Engineer: One lysine on this target catches my eye. It sits on a helix among leucines, a lone positive charge in greasy surroundings, so a binder has to satisfy both characters at once. The target is coatomer subunit zeta, from Protostomia, and this may be one domain of it.
Target sequence: MPAVREPTLYAIKAILILDSDGKRILAKYYDNTFPTLKAQLDFEKKLFSKTNKTSYAEITLFEGANCVHRSSSDIFFYVIGDANENELILMSALTCLHDSISHILRGNIEKKPLMDNLDLVFLAVDELCDGGIILECDSTALASRVGFKSEDMSISEQTMSQALQAAKEQLKMSLLRG
The binder is a 66-residue miniprotein, one helix followed by three strands, and this is the first baseline.
Starting binder: DSVEPLLEAFAEELAEDFEEENGGKKKVSFKVFRYRRRGKNRLRVILEVRIDDDEFYYGFTIKAEQ

Predicted starting complex, target first:
Amino acid sequence: MPAVREPTLYAIKAILILDSDGKRILAKYYDNTFPTLKAQLDFEKKLFSKTNKTSYAEITLFEGANCVHRSSSDIFFYVIGDANENELILMSALTCLHDSISHILRGNIEKKPLMDNLDLVFLAVDELCDGGIILECDSTALASRVGFKSEDMSISEQTMSQALQAAKEQLKMSLLRG
Amino acid sequence: DSVEPLLEAFAEELAEDFEEENGGKKKVSFKVFRYRRRGKNRLRVILEVRIDDDEFYYGFTIKAEQ
Repeated sequence: MPAVREPTLYAIKAILILDSDGKRILAKYYDNTFPTLKAQLDFEKKLFSKTNKTSYAEITLFEGANCVHRSSSDIFFYVIGDANENELILMSALTCLHDSISHILRGNIEKKPLMDNLDLVFLAVDELCDGGIILECDSTALASRVGFKSEDMSISEQTMSQALQAAKEQLKMSLLRG
Repeated sequence: DSVEPLLEAFAEELAEDFEEENGGKKKVSFKVFRYRRRGKNRLRVILEVRIDDDEFYYGFTIKAEQ
């Protein structure tokens, strides 16, 4: 087991949420195992094809990665780790992901409610895991932190435009590598 | 007051930049799917992304700082 005290320990390679056709709803890749969008999409298609028959949590070793996964209704959840990673850690992350999204959707884990709250779902994934490191394993705490906070923005259009421009290069690198 | 036109312009500019950088080899579009204000200086944005025949969603949060 890698030393827990070292900040270079990364348990999670990717987190995926796919629909019933195997199409990407959400994907976070935390390392360079799948360095291009094409490689990621190819991996997701093959993984879905191999795993889409199971509703209970299951562990599948696939293409050198340890894939823990489950489905609920028409939504398929995946947590991907190194082949040598402790499956219990990956399963704990999968459970937290699923349960926190269940809290957000008030138990109605279906495509329409998920899409209606996709902004909260993306935030929940980012609260769970950053850079491959698990940040939070308590689904109730995670769901409460991503809860809706409706406040008027007090930021000028010029300031918002500057923030968008600053983010543009990072988005291009994240979306368009390869 | 409304951020929606600003986000739509941003999505259009991003697509133009992407197509320029890839030499027009891939057709790209971005559409603002959803956005939500979070606190006084953060905005969560979900884009619908289409690159040739591939279609998916991408989410990010921007923070405007002083």

Analyst: The lysine is Lys168. In the starting model the binder's Phe10 and Leu14 pack on it, while Glu13 and Asp17 form salt bridges with it. Keep in mind that the structures are modeled, and every verdict on binding is a prediction computed from such a model, not a measurement.

Engineer: Start with S2M/D17E: one edit in the leading loop, one on the helix. How does that candidate fare?

Analyst: S2M/D17E is predicted to be tolerated, with no real change, so the baseline stays. Ser2 has no steady contact, whereas Met2 packs on the target's Glu157. Asp17 bridges the target's Lys168 and Lys172, and Glu17 still does. Elsewhere, the binder's Ile62 loses Met160. The likely reason for the tie is that glutamate keeps aspartate's negative charge.

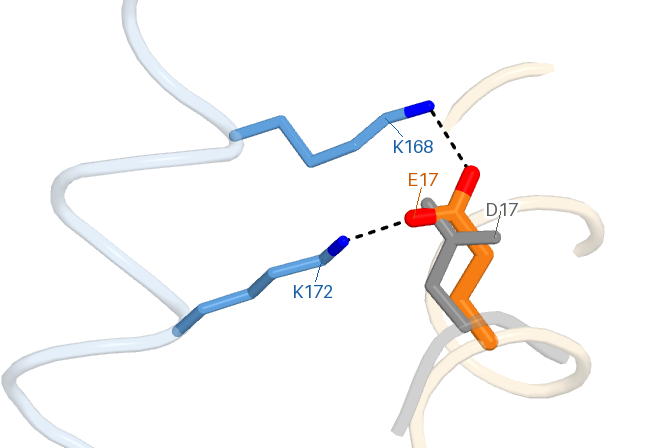
D17E, with the old side chain in gray, the new one in orange, and the target's Lys168 and Lys172 in blue. These views use one predicted model apiece and draw its polar contacts as dashes; only those that persist from model to model count as bonds in the text.

Engineer: Next is R34K, a single edit on the first strand.

Analyst: The calculation neither favors nor disfavors R34K, and the baseline is unchanged. Arg34's side chain hydrogen-bonds to the backbone of the target's Met115 and Asp116 and packs on Asp116 and Asp119. Lys34 keeps only the Asp116 backbone bond, but it packs on Asp119 and forms a salt bridge with it. The binder's Leu6 also loses Leu164. Presumably the retained positive charge is what matters beside these acids.

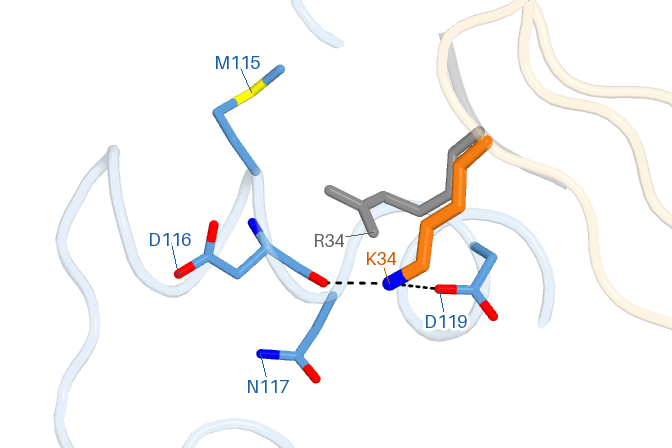
R34K beside the target's Met115, Asp116, Asn117 and Asp119.

Engineer: Now L14F/I62W, on the helix and the third strand.

Analyst: L14F/I62W is a poorer predicted binder, so neither edit is kept. In the baseline, Leu14 packs on the target's Lys168, Leu171 and Lys172, and Ile62 on Met160, Ala163 and Leu164. The model can't place the variant reliably, so its new contacts are unknown. Both replacements are bulkier, and crowding is a fair inference, but the pair doesn't say which one is at fault.

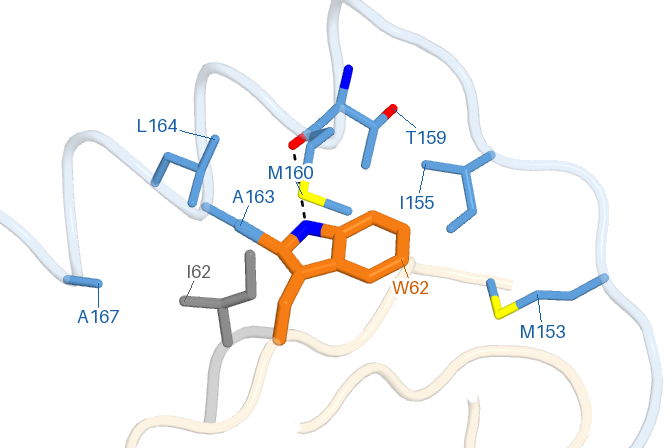
I62W near the target's Met153, Ile155, Thr159, Met160, Ala163, Leu164 and Ala167.

Engineer: What about E21A/Y58H, at the helix's far end and on the third strand?

Analyst: E21A/Y58H is predicted to be tolerated, level with the baseline, which stands. Glu21 packs on and bridges the target's Lys172; Ala21 touches nothing steadily. Tyr58 packs on Leu171, while His58 packs on Leu175 instead. Losing Glu21's charge may cost little because the binder's Asp17 also reaches Lys172.

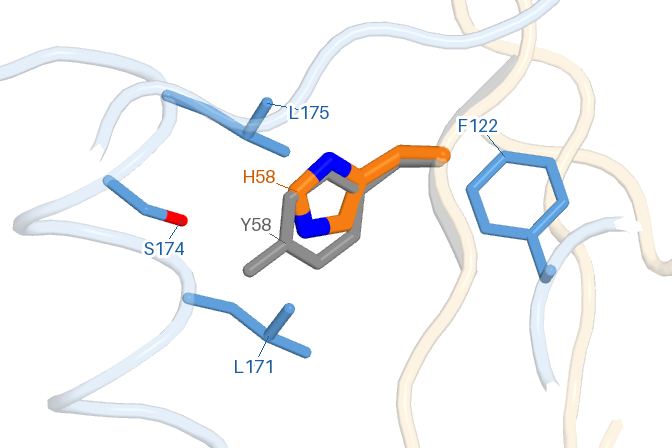
Y58H with the target's Phe122, Leu171, Ser174 and Leu175.

Engineer: F10I/R36M puts an aliphatic residue on the helix and an uncharged one on the first strand.

Analyst: That candidate, F10I/R36M, is disfavored by the calculation, and the baseline holds. Phe10 packs on the target's Leu164, Lys168 and Leu171. Arg36 packs on Asp119 and Phe148 and forms a salt bridge with Asp119. No trustworthy placement exists for the variant. Methionine can't form that salt bridge, which may contribute, though the two edits aren't separated.

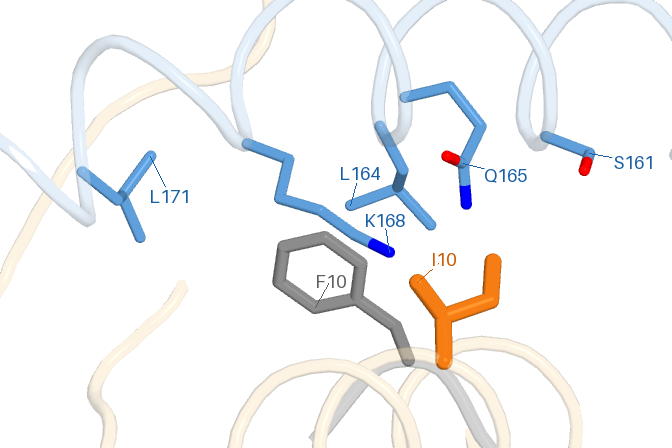
F10I, laid onto the earlier design's pose, near the target's Ser161, Leu164, Gln165, Lys168 and Leu171.

Engineer: Then K40R/K63P, one edit in a loop and one near the end of the third strand.

Analyst: K40R/K63P is expected neither to enhance nor to reduce affinity, so the baseline remains. Lys40 only grazes the target's loop from Glu151 to Ile155. At Arg40, the binder's backbone hydrogen-bonds to Ser154; the arginine side chain doesn't make those bonds. Lys63 grazes Ala163, whereas Pro63 packs on Ile155, just as the binder's Ala64 lets go of it. Glu13 also adds packing on Lys168. The trade at Ile155 may explain why little changes.

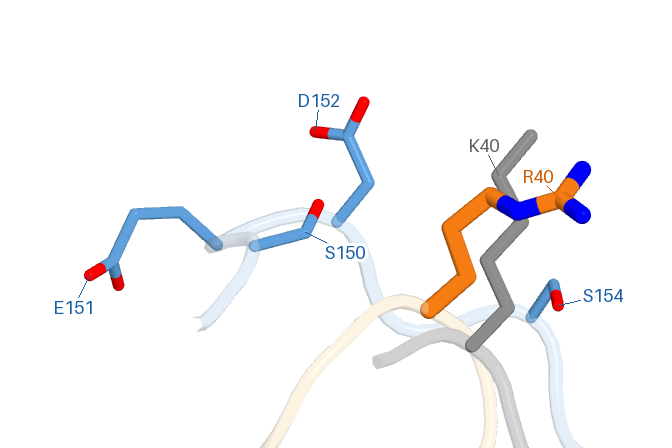
K40R beside the target's Ser150, Glu151, Asp152 and Ser154.

Engineer: N41T/F60L changes a loop residue and an aromatic on the third strand.

Analyst: N41T/F60L is a poorer predicted binder, and both edits are dropped. Asn41 packs on the target's Ile155, and Phe60 on Leu171. The variant's pose is too uncertain to show what replaces those contacts, so the cause stays open.

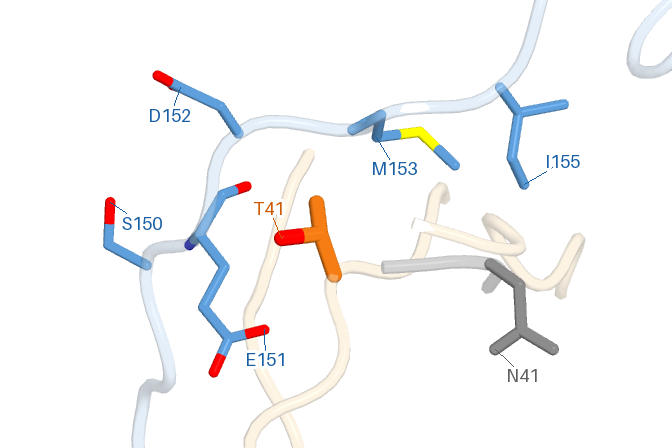
N41T, laid onto the earlier design's pose, near the target's Ser150, Glu151, Asp152, Met153 and Ile155.

Engineer: E13A/L43K removes a charge from the helix and adds one to the second strand.

Analyst: E13A/L43K is expected to reduce affinity, so the baseline is kept. Glu13 forms a salt bridge with the target's Lys168, and Leu43 packs on Met160. The model offers no dependable view of the variant. A charged lysine is a poor match for apolar Met160, which is one possible reason, but either edit could be responsible.

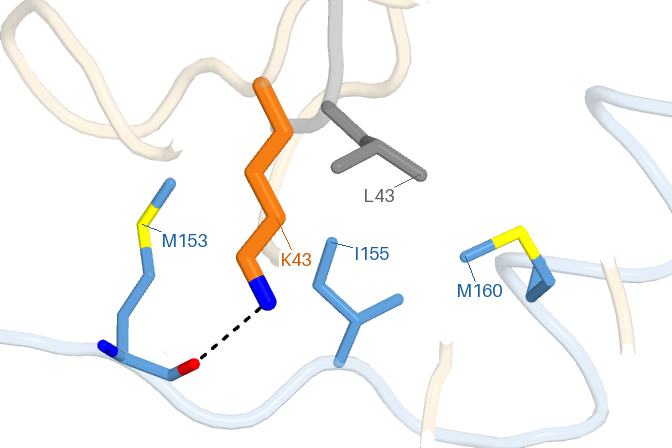
L43K near the target's Met153, Ile155 and Met160.

Engineer: R44L stands alone, on the second strand.

Analyst: R44L is a far better predicted binder and becomes the new baseline. Arg44 packs only on the target's Leu123. Leu44 packs on Asp119, Phe122 and Leu123, and the binder's Arg38 gains a salt bridge with Glu127. With no companion edit, the gain belongs to this substitution. An apolar side chain probably suits Phe122 and Leu123 better than a charged one.

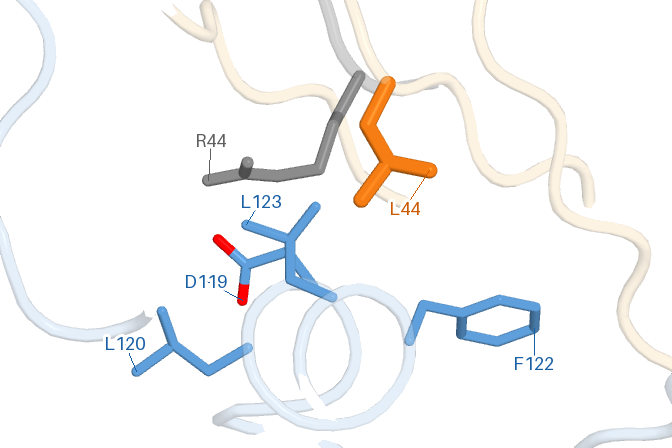
R44L with the target's Asp119, Leu120, Phe122 and Leu123.

Engineer: With Leu44 in place, F10Y/K63F adds a hydroxyl on the helix and an aromatic on the third strand.

Analyst: F10Y/K63F is predicted to be tolerated but brings no gain, so the baseline doesn't move. Phe10 packs on the target's Leu164, Lys168 and Leu171. Tyr10 gives up Leu171, while its side chain hydrogen-bonds to the backbone of Leu164 and Lys168. Phe63 merely grazes Ala163, as Lys63 did, and the binder's Asn41 loses Ile155. The new hydrogen bonds may offset the lost packing.

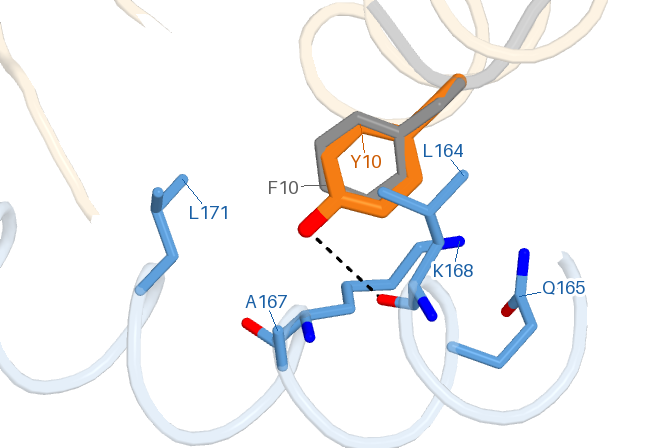
F10Y, from the candidate with K63F, near the target's Leu164, Gln165, Ala167, Lys168 and Leu171.

Engineer: And F10Y/F18H, with both edits on the helix?

Analyst: The calculation sees no meaningful difference for F10Y/F18H, and the baseline stays. Tyr10 again loses the target's Leu171, this time hydrogen-bonding to the backbone of Leu164 alone. Phe18 packs on Leu175 and Leu176; His18 keeps only Leu176. The binder's Glu13 now packs on Lys168. Both new residues are still aromatic, which may be why the swap is tolerated.

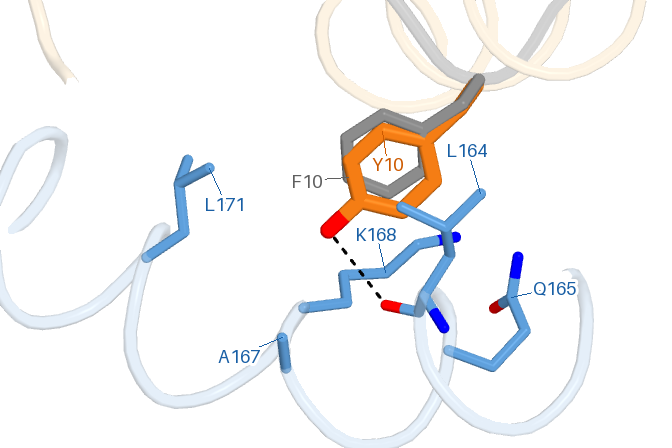
F10Y, from the candidate with F18H, near the target's Leu164, Gln165, Ala167, Lys168 and Leu171.

Engineer: I46R/E65L swaps an apolar strand residue for a charged one, and does the reverse in the tail.

Analyst: I46R/E65L is predicted to be badly damaging, and neither edit is carried forward. Ile46 packs on the target's Leu118, Asp119 and Phe122, while Glu65 only grazes Thr159. The variant has no reliable pose. Placing arginine's charge against Leu118 and Phe122 is the likelier problem, though that is inferred, not isolated.

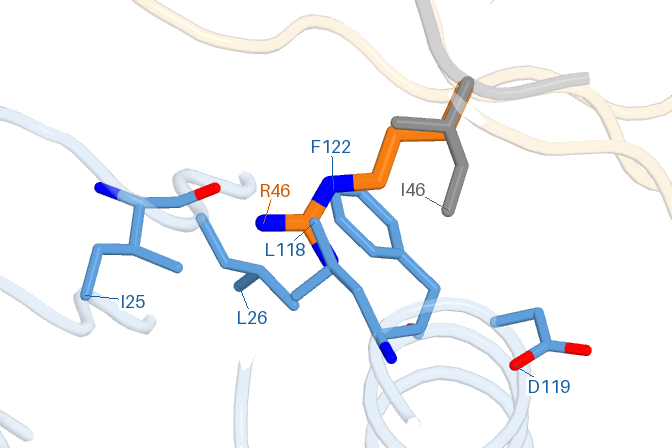
I46R, laid onto the earlier design's pose, near the target's Ile25, Leu26, Leu118, Asp119 and Phe122.

Engineer: L14A/Y58H shortens a helix side chain and brings back the histidine on the third strand.

Analyst: L14A/Y58H is favored by the calculation, a plain improvement, and both edits join the baseline. Leu14 packs on the target's Lys168 and Lys172; Ala14 keeps only Lys168. His58 holds Leu171 and Leu175, as Tyr58 did. Around them, the binder's Phe18 trades Leu175 for Leu171 and Lys172, and Arg34 gains a salt bridge with Asp116. Against that, Glu13 loses its bridge to Lys168 and Asp17 its bridge to Lys172. The smaller Ala14 may let its neighbors resettle, but the credit can't be divided between the edits.

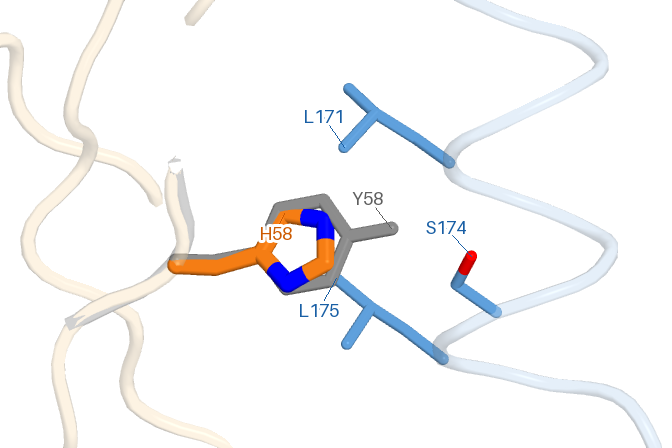
Y58H, from the candidate with L14A, beside the target's Leu171, Ser174 and Leu175.

Engineer: G59S is another single edit, next to that histidine.

Analyst: G59S is disfavored by the calculation, so glycine stays. Gly59 barely meets the target's Lys28 and Phe122, while Ser59 hydrogen-bonds to Lys28 and packs on Phe122. The binder's Glu13 regains its bridge to Lys168, and Arg34 exchanges its Asp116 bridge for packing on Asp119. On paper that is no poorer a set of contacts, so they don't explain the drop.

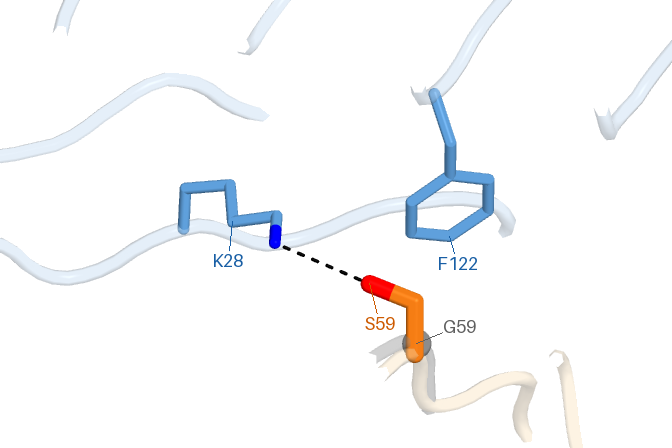
G59S with the target's Lys28 and Phe122.

Engineer: V49L/F60Y makes two conservative-looking changes on the second and third strands.

Analyst: V49L/F60Y is a far poorer predicted binder, and the baseline stands. Yet Leu49 still packs on the target's Leu175, and Tyr60 on Ala167 and Leu171, just as Val49 and Phe60 did. The binder's Arg34 loses its Asp116 bridge and Phe18 shifts from Leu171 and Lys172 to Leu175, while Glu13 bridges Lys168 and Glu21 packs on Leu176. Tyrosine's added polarity may sit badly beside Ala167 and Leu171, but the contacts alone don't account for so large a loss.

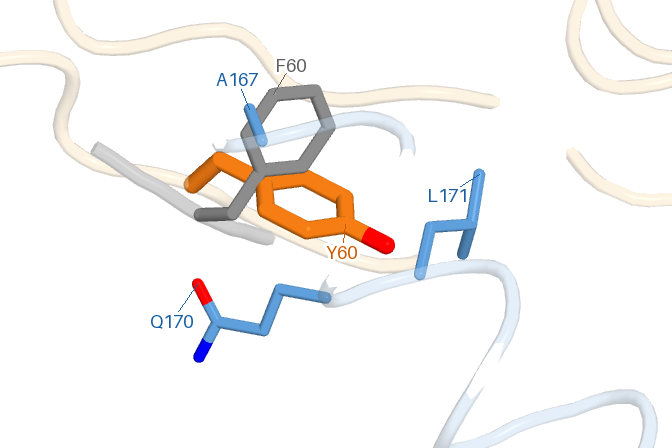
F60Y near the target's Ala167, Gln170 and Leu171.

Engineer: E13R/G59M reverses a charge on the helix and puts a long side chain at the glycine.

Analyst: E13R/G59M is predicted to be strongly damaging and is left behind. Glu13 only brushes the target's Lys168; Arg13 has no steady contact. Met59 does pack on Phe122, and the binder's Arg38 side chain gains hydrogen bonds to the backbone of Val146 and Phe148. Asp17 packs on Lys168 too. But Arg34 loses its Asp116 bridge, Glu21 its packing on Lys172, and Arg36 its packing on Leu120. Repulsion between Arg13 and Lys168 is plausible, though Met59 may be equally to blame.

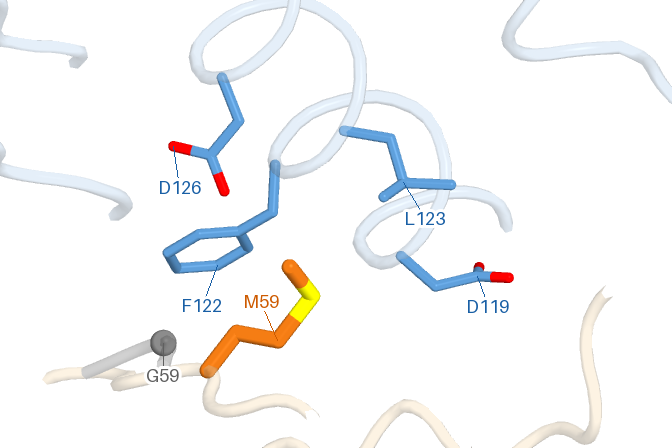
G59M near the target's Asp119, Phe122, Leu123 and Asp126.

Engineer: S2M/F60L pairs two edits that have each appeared before with other partners.

Analyst: S2M/F60L is predicted to be tolerated, neither better nor worse, so the baseline is retained. Met2 again packs on the target's Glu157. Phe60 packs on Ala167 and Leu171, whereas Leu60 only skims Ala167. The binder's Glu13 bridges Lys168, Phe18 gains Leu175 and Ile62 gains Ala167, which may compensate. F60L fared worse alongside N41T, but on an earlier baseline, so that loss can't be pinned on Leu60.

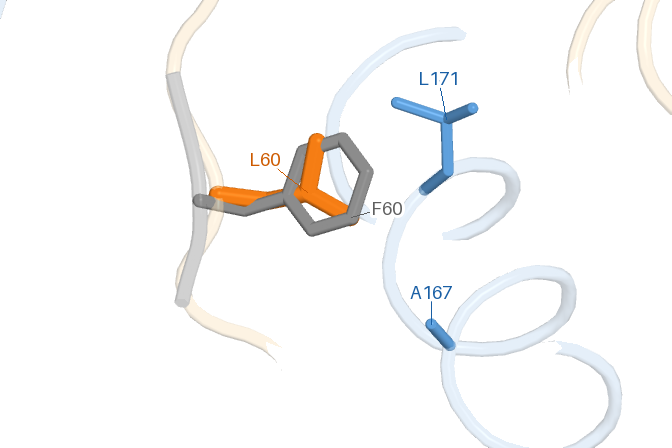
F60L with the target's Ala167 and Leu171.

Engineer: So which design ends up best?

Analyst: The baseline carrying R44L, L14A and Y58H, a far better predicted binder than the starting design.
Final binder: DSVEPLLEAFAEEAAEDFEEENGGKKKVSFKVFRYRRRGKNRLLVILEVRIDDDEFYHGFTIKAEQ

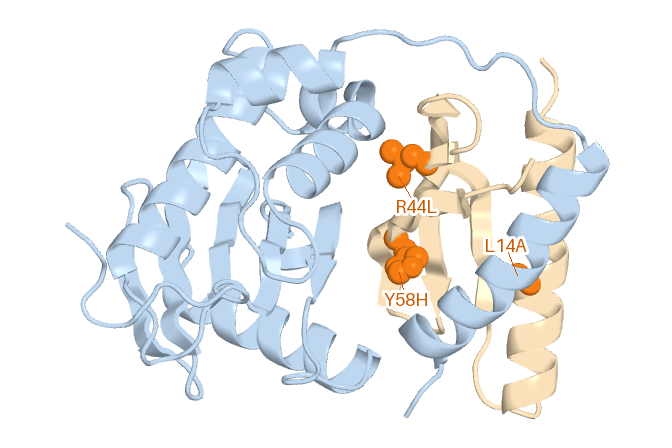
The whole final complex, with the target in pale blue, the binder in pale orange, and the side chains that differ from the start as orange spheres.

Engineer: What does this target want from a binder?

Analyst: The predictions favor an apolar strand surface against the target's Leu118, Phe122 and Leu123. Leucine at 44 is the clearest lesson, because it was tested alone; isoleucine at 46 looks worth keeping, since arginine there came with a severe loss.

Facing Lys168 and Lys172, the helix should offer acids at 13 and 17 and an aromatic at 10. Either acid serves at 17, and tyrosine is tolerated at 10. Arginine at 13 is best avoided, though it was only tried with a partner. Position 14 seems to prefer a small side chain, and histidine suits 58, but their gain came jointly.

Near Asp116 and Asp119, a positive charge belongs at 34, where lysine also serves, and probably at 36. Glycine should stay at 59: serine alone hurts. Phenylalanine is the safest choice at 60, since leucine gave mixed results and tyrosine came with a large loss. Positions 2, 40 and 63 look more forgiving. And a new contact isn't proof of progress: Ser59 gains a hydrogen bond, yet is still a poorer predicted binder.